Client: The target is tRNA 2-thiouridine synthesizing protein B from Desulfovibrionales.

Target sequence: MLFFVNKPEEKVLERIALVGGDEDKALLLVGDAAVLGTAHWEEKLEDMDVEDIYVAKDAVDARNIELSDNCEVVDYAQMVDLLLGSDEKVVSL

Starting nanobody: QLQLVESGGGLVQAGGSMRLSCAASRNIFYDETGWHRQAPGKQRELVAKIYLGRIDYADSVKGRFTISRDNTKNTVYLQMNSLKVEDTAVYYCAAYHRRYGEWYWGQGTQVTVSS

Here is the predicted structure of the unmutated complex.
Amino acid sequence: MLFFVNKPEEKVLERIALVGGDEDKALLLVGDAAVLGTAHWEEKLEDMDVEDIYVAKDAVDARNIELSDNCEVVDYAQMVDLLLGSDEKVVSL
Amino acid sequence: QLQLVESGGGLVQAGGSMRLSCAASRNIFYDETGWHRQAPGKQRELVAKIYLGRIDYADSVKGRFTISRDNTKNTVYLQMNSLKVEDTAVYYCAAYHRRYGEWYWGQGTQVTVSS
């Protein structure tokens, strides 16, 4: 299940956990949500069965943040492939 | 915890075509997935890979081989056209999970191109 996330709030993670349940989850973090890709959140996301973490390049560049090693920065074309190229449901939060 | 099973290999004449399939035990859309080959006496080399819509080919197969993916079947394909004797090798399906840094390999399938 792919989650499209634009808010940097812990309650958004609670909704992701609720909607995703025990399923493996992928996140696409855009805008201010890029901060969820930092080491601060790493253990929480792992405990929620988040298997893949993608962060928009423009969000990283604009905020000068240090992502954890297990995040992948993606450009616009790769974001389109994530949102349109998967047969999984996309949930926008 | 990812199993990969190749099929479709065998004997083919030079100039012919063959299609390899790799069935995965789970969704592999988020994995870097592709084909490697090992000819007798040579090191294993990348043939083709697909990741998030990016496709890369080895120079030796460009224009002759096509990788594709069917996400509904968790399957990756290699269409091999205009086969040459130098394409003779064991072909391995491989997946790399970029977040965990883990490689998963199939058992390999023999492709033999005769002149």

Consultant: Every structure and outcome here comes from computational prediction, not measurement.

Client: The first step changes the binder's arginine 99 to phenylalanine, numbering sequentially along each chain. Should that be avoided?

Consultant: Yes, predicted binding drops sharply. Arg99, in CDR3, hydrogen bonds to the backbone of the target's Val50 and Glu51 and rests against its Asn70. Phenylalanine's side chain cannot donate those bonds, which may be why no reliable pose emerges.

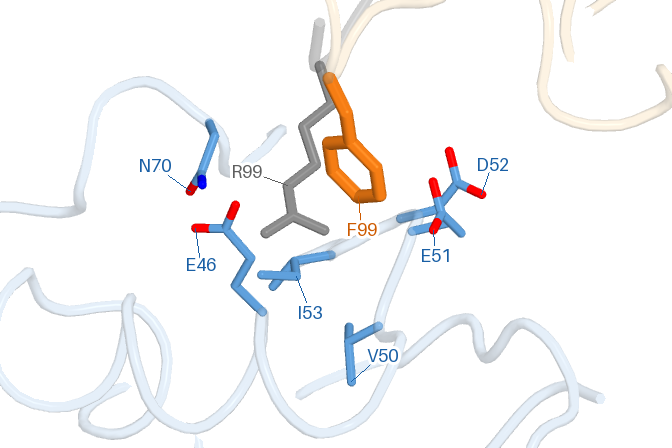
Arginine 99 to phenylalanine is overlaid on the earlier pose near target Val50, Glu51 and Asn70, with the old side chain gray, the new orange and target residues blue. These views use one predicted model apiece and draw its polar contacts as dashes; the description keeps to bonds found in a majority of the models.

Client: Is a variant with asparagine 27 to tyrosine and tyrosine 96 to leucine worse than the incumbent, our best design so far?

Consultant: No, it is predicted to bind better, and both edits stay. In CDR1, Asn27 hydrogen bonds to target Glu88; the larger Tyr27 lies against target Ser86 and Glu88 and bonds to the Ser86 backbone. Binder Tyr51, Gly53 and Asn71 gain hydrogen bonds to target Tyr54, Asp81 and Asp87, respectively. CDR3 position 96 has no steady contact either way.

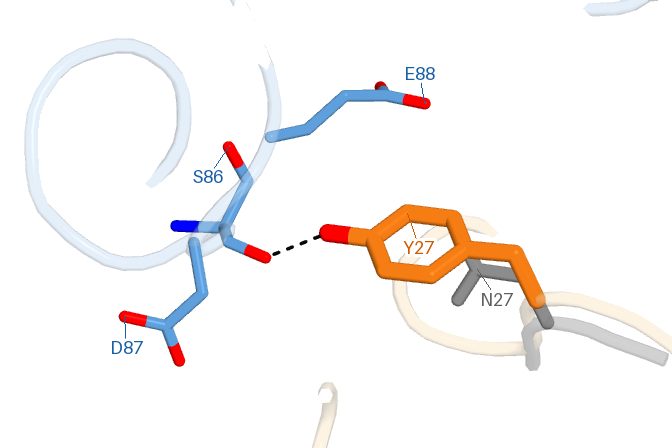
Asparagine 27 to tyrosine is shown beside target Ser86, Asp87 and Glu88.

Client: Is arginine 26 to lysine with tyrosine 27 to lysine favourable?

Consultant: No, it is predicted to be very unfavourable. Binder position 26 still has no lasting contact. Lys27 forms a salt bridge with target Glu88 but gives up the target's Ser86, and hydrogen bonds from binder Tyr30, Tyr51 and Asn71 disappear. Matching charge seems a poor substitute for the ring's fit.

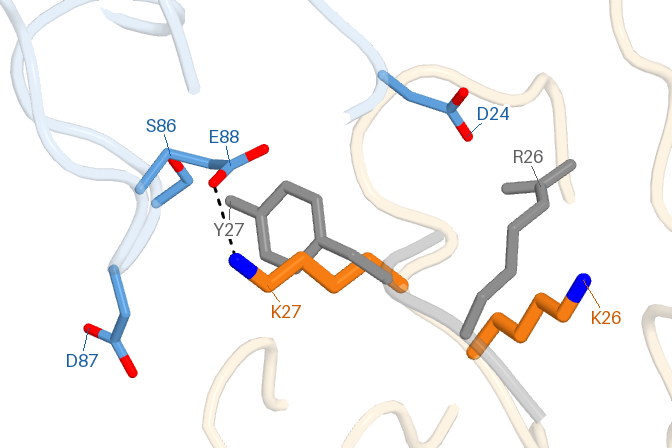
Arginine 26 to lysine and tyrosine 27 to lysine appear with target Asp24, Ser86 and Glu88.

Client: Should aspartate 31 to phenylalanine be avoided?

Consultant: On this incumbent, yes: modelled binding drops. Neither residue at this CDR1 position steadily touches the target. Elsewhere, binder Arg26 gains a salt bridge to target Asp24, while binder Tyr51 and Asn71 lose hydrogen bonds to target Tyr54 and Asp87, so the effect may be indirect.

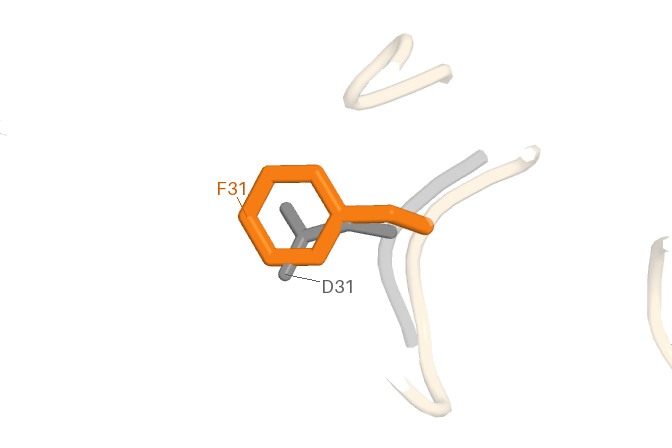
Aspartate 31 to phenylalanine is shown with no target residue close enough to draw.

Client: Is tyrosine 30 to leucine with arginine 54 to aspartate worse than the incumbent?

Consultant: Yes, far worse in the prediction, with no dependable pose. Tyr30 in CDR1 nestles against the target's Ala26, Asp52, Tyr54 and Leu82 and hydrogen bonds to its Glu88. Arg54 in CDR2 forms a salt bridge with target Asp75. Leucine lacks the ring and hydroxyl, and aspartate reverses the charge; either could be responsible.

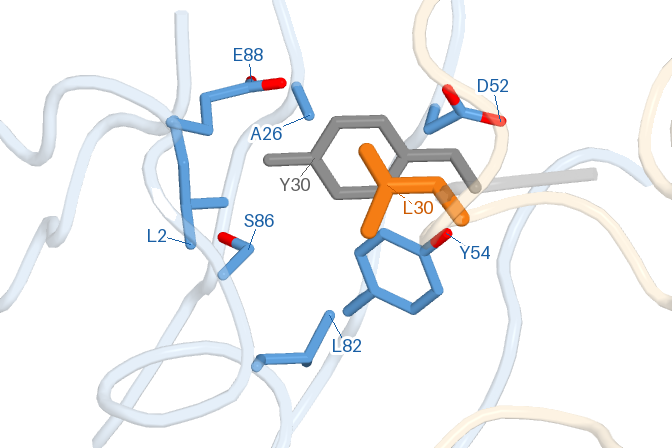
Tyrosine 30 to leucine is shown among target Ala26, Asp52, Tyr54, Leu82 and Glu88.

Client: Could you say whether tyrosine 27 to asparagine with arginine 54 to isoleucine is favourable?

Consultant: It is computed to be strongly unfavourable, and the binder's placement becomes uncertain. The pair removes the ring lying on target Ser86 and Glu88 along with the charge facing target Asp75. This step cannot separate those losses.

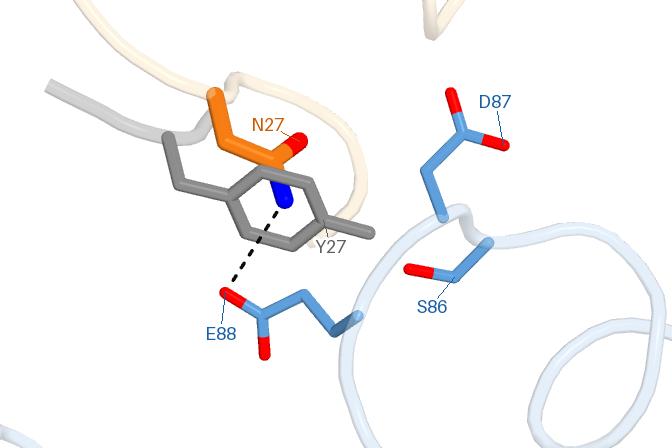
Tyrosine 27 to asparagine appears beside target Ser86, Asp87 and Glu88.

Client: Should I avoid phenylalanine 29 to tyrosine with tyrosine 100 to arginine?

Consultant: No, the pair boosts predicted binding and joins the incumbent. In CDR1, Phe29 leans on target Leu82, Gly85 and Ser86; Tyr29 keeps much of that packing and adds hydrogen bonds to target Asp81 and the backbone there and at Leu82. In CDR3, Tyr100 only grazes target Val50 and Glu51, whereas Arg100 forms a salt bridge with that glutamate. Both edits plausibly help, but neither is isolated.

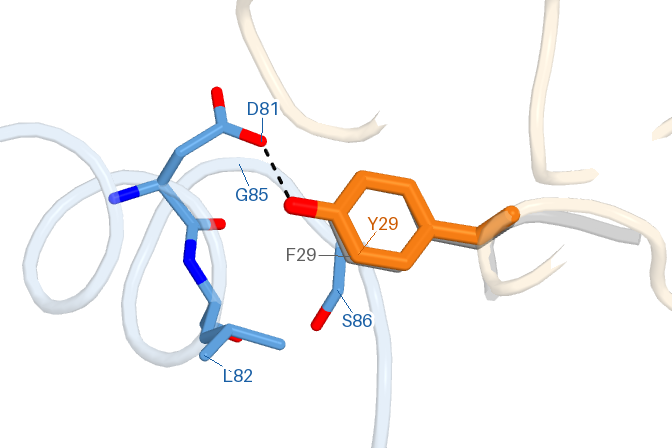
Phenylalanine 29 to tyrosine is shown with target Asp81, Leu82, Gly85 and Ser86.

Client: Is the variant with tyrosine 51 to leucine and glycine 53 to aspartate a worse binder?

Consultant: Yes, it is expected to be much worse, and no convincing pose appears. In CDR2, Tyr51 hydrogen bonds to target Tyr54 and Glu72, and the Gly53 backbone to target Asp81. Leucine has no hydroxyl to offer, and the new aspartate may repel that acidic patch.

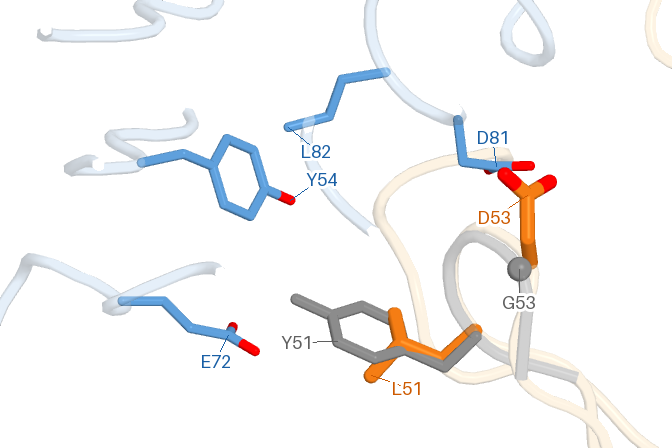
Tyrosine 51 to leucine and glycine 53 to aspartate are overlaid on the earlier pose near target Tyr54, Glu72 and Asp81.

Client: Does tyrosine 27 to phenylalanine with leucine 52 to tyrosine favour binding?

Consultant: No, predicted binding falls steeply, leaving the pose unresolved. Phe27 lacks the hydroxyl that probably makes the bond to target Ser86. Leu52 in CDR2 fits against target Tyr54 and Gln78, where a bulkier tyrosine could be crowded.

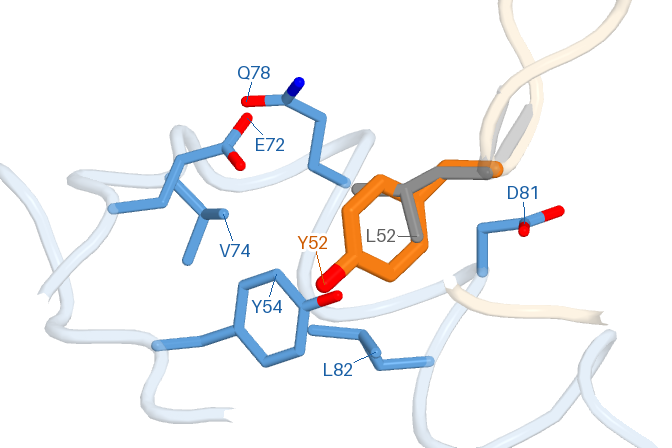
Leucine 52 to tyrosine is overlaid on the earlier pose near target Tyr54, Gln78 and Leu82.

Client: Should tyrosine 27 to asparagine, on its own, be avoided?

Consultant: Yes, computed binding drops greatly. Asn27 hydrogen bonds to target Glu88, but the ring's packing there and the bond to target Ser86 are gone. Binder Tyr51 and Asn71 also lose their bonds to target Tyr54 and Asp87. This step isolates the value of Tyr27, which may help seat the wider interface.

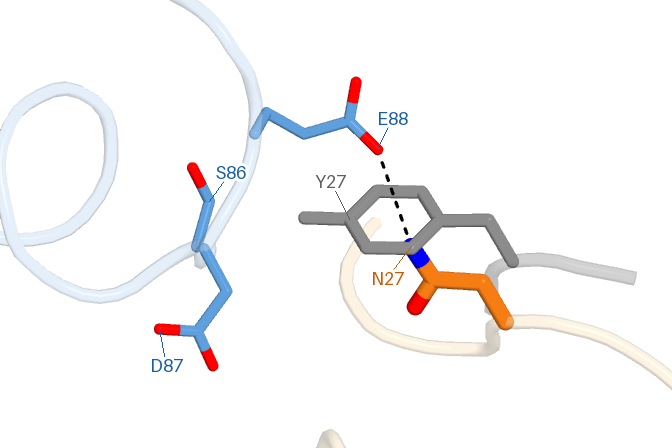
Tyrosine 27 to asparagine is shown against target Ser86, Asp87 and Glu88.

Client: Is tyrosine 27 to arginine with tyrosine 30 to glycine worse than the incumbent?

Consultant: Yes, it is predicted to be far worse, without a trustworthy pose. Both rings touching target Glu88 are removed. Glycine also leaves nothing to fill the space by target Ala26, Asp52 and Tyr54, and may loosen the loop.

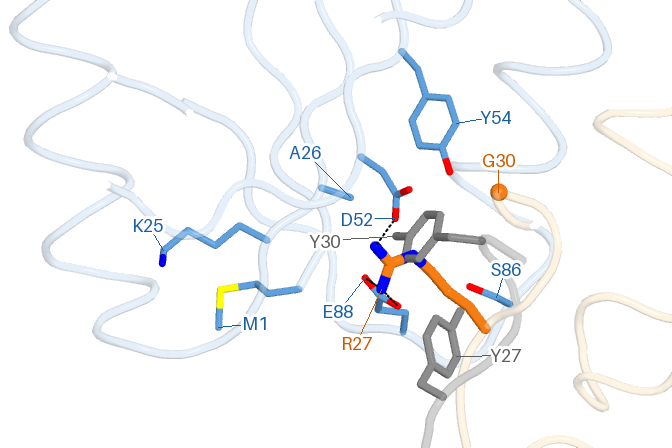
Tyrosine 27 to arginine and tyrosine 30 to glycine appear with target Ala26, Tyr54, Ser86 and Glu88.

Client: Is arginine 99 to leucine a favourable edit?

Consultant: No, it is modelled as highly unfavourable, with no settled pose. In this incumbent, Arg99 forms salt bridges with the target's Glu46 and Glu51 and bonds to the backbone of its Val50 and Glu51. Leucine fares as phenylalanine does, suggesting that a hydrophobic side chain cannot replace a charged hydrogen bond donor here.

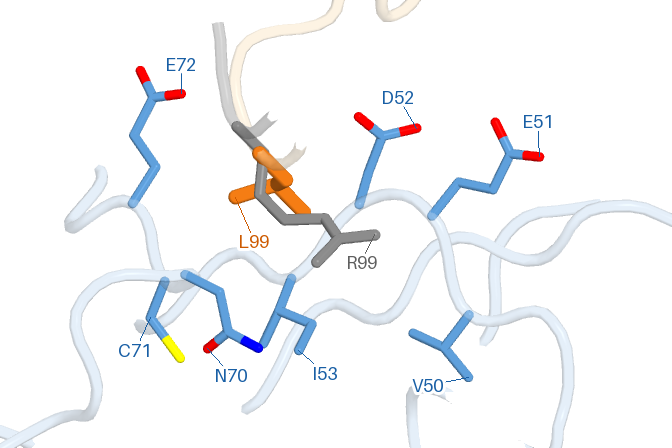
Arginine 99 to leucine is shown near target Val50, Glu51 and Asn70.

Client: Should aspartate 31 to phenylalanine be avoided on the present incumbent?

Consultant: No, here it improves predicted binding and is carried forward. The position still makes no steady contact, and binder Tyr51 loses its bond to target Tyr54, so the contacts do not explain the gain. The binder now carries Tyr29 and Arg100, showing that an edit's effect can depend on the surrounding sequence.

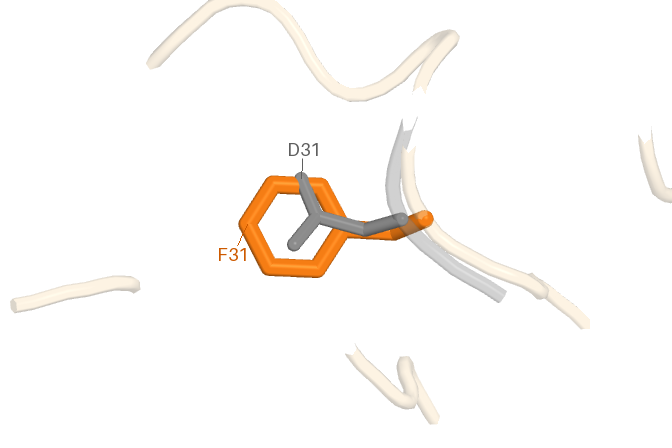
Aspartate 31 to phenylalanine appears without any target residue near enough to draw.

Client: Is glycine 53 to proline with arginine 54 to glutamate worse for binding?

Consultant: Yes, far worse as modelled, and the binder adopts a different pose. Proline lacks the backbone hydrogen that Gly53 can offer target Asp81, and Pro53 touches target Leu18 instead. Arg54 only brushes target Gln78 by now, and Glu54 finds no steady partner. Either loop stiffening or added negative charge could drive the shift.

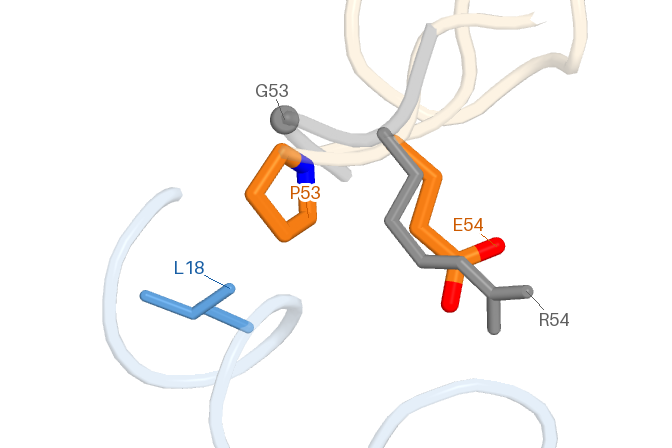
Glycine 53 to proline and arginine 54 to glutamate appear with target Leu18, the old binder overlaid on the new pose.

Client: Could you say whether tyrosine 51 to leucine with histidine 97 to lysine helps?

Consultant: It is predicted to hurt badly, and no clear pose results. Leucine cannot keep Tyr51's hydrogen bond to target Glu72. His97 in CDR3 bonds to target Asp52, and a long, flexible lysine may miss that geometry despite its suitable charge. The blame could lie with either.

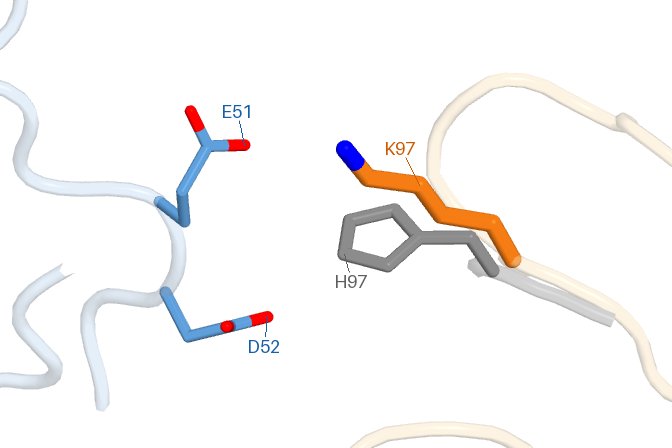
Histidine 97 to lysine is overlaid on the earlier pose beside target Glu51 and Asp52.

Client: Should tyrosine 30 to methionine with arginine 98 to histidine be avoided?

Consultant: Yes, expected binding drops sharply, and the pose is uncertain. Methionine lacks Tyr30's flat ring and its hydroxyl for target Glu88. Histidine, shorter and mostly neutral, is unlikely to preserve the salt bridge from CDR3's Arg98 to target Glu72.

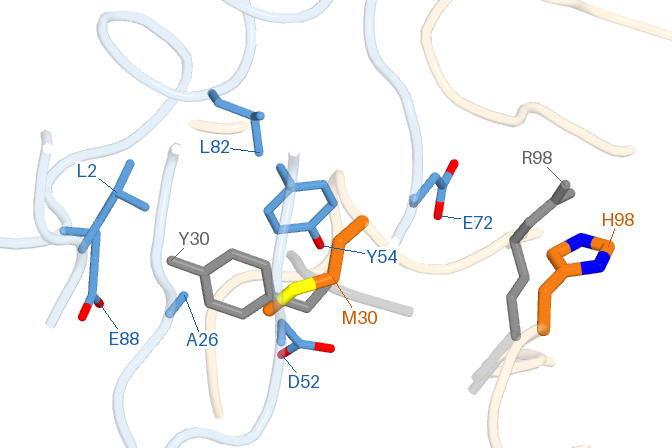
Tyrosine 30 to methionine and arginine 98 to histidine appear with target Asp52, Tyr54, Glu72 and Glu88.

Client: Which design is best overall?

Consultant: The one combining asparagine 27 to tyrosine, phenylalanine 29 to tyrosine, aspartate 31 to phenylalanine, tyrosine 96 to leucine and tyrosine 100 to arginine. It is predicted to bind far better than the start, with a confidently modelled interface.

Final sequence: QLQLVESGGGLVQAGGSMRLSCAASRYIYYFETGWHRQAPGKQRELVAKIYLGRIDYADSVKGRFTISRDNTKNTVYLQMNSLKVEDTAVYYCAALHRRRGEWYWGQGTQVTVSS

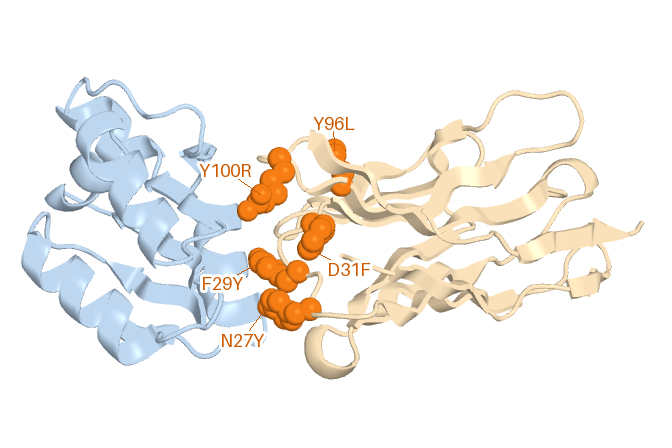
The whole final complex shows the target in pale blue, the binder in pale orange and side chains differing from the start as orange spheres.

Client: What does this target want from a binder?

Consultant: The predictions favour CDR1 tyrosines that both pack and hydrogen bond: Tyr27 at target Ser86 and Glu88, Tyr29 at target Asp81 and Leu82, and Tyr30 among target Ala26, Tyr54 and Glu88. In CDR2 they favour Tyr51 facing target Glu72, a compact hydrophobic Leu52, and Gly53 beside target Asp81. Framework Asn71 adds hydrogen bonds around target Asp87.

For CDR3, they favour His97 at target Asp52, Arg98 at target Glu72, and Arg99 and Arg100 at target Glu51. Among these contacts, the evidence is cleanest for binder Tyr27 and Arg99, which single edits isolate; Phe31 helps only in context. The predictions argue against hydrophobic replacements for Arg99 and, less certainly because the edits come in pairs, against removing the other interface tyrosines or putting acids into CDR2.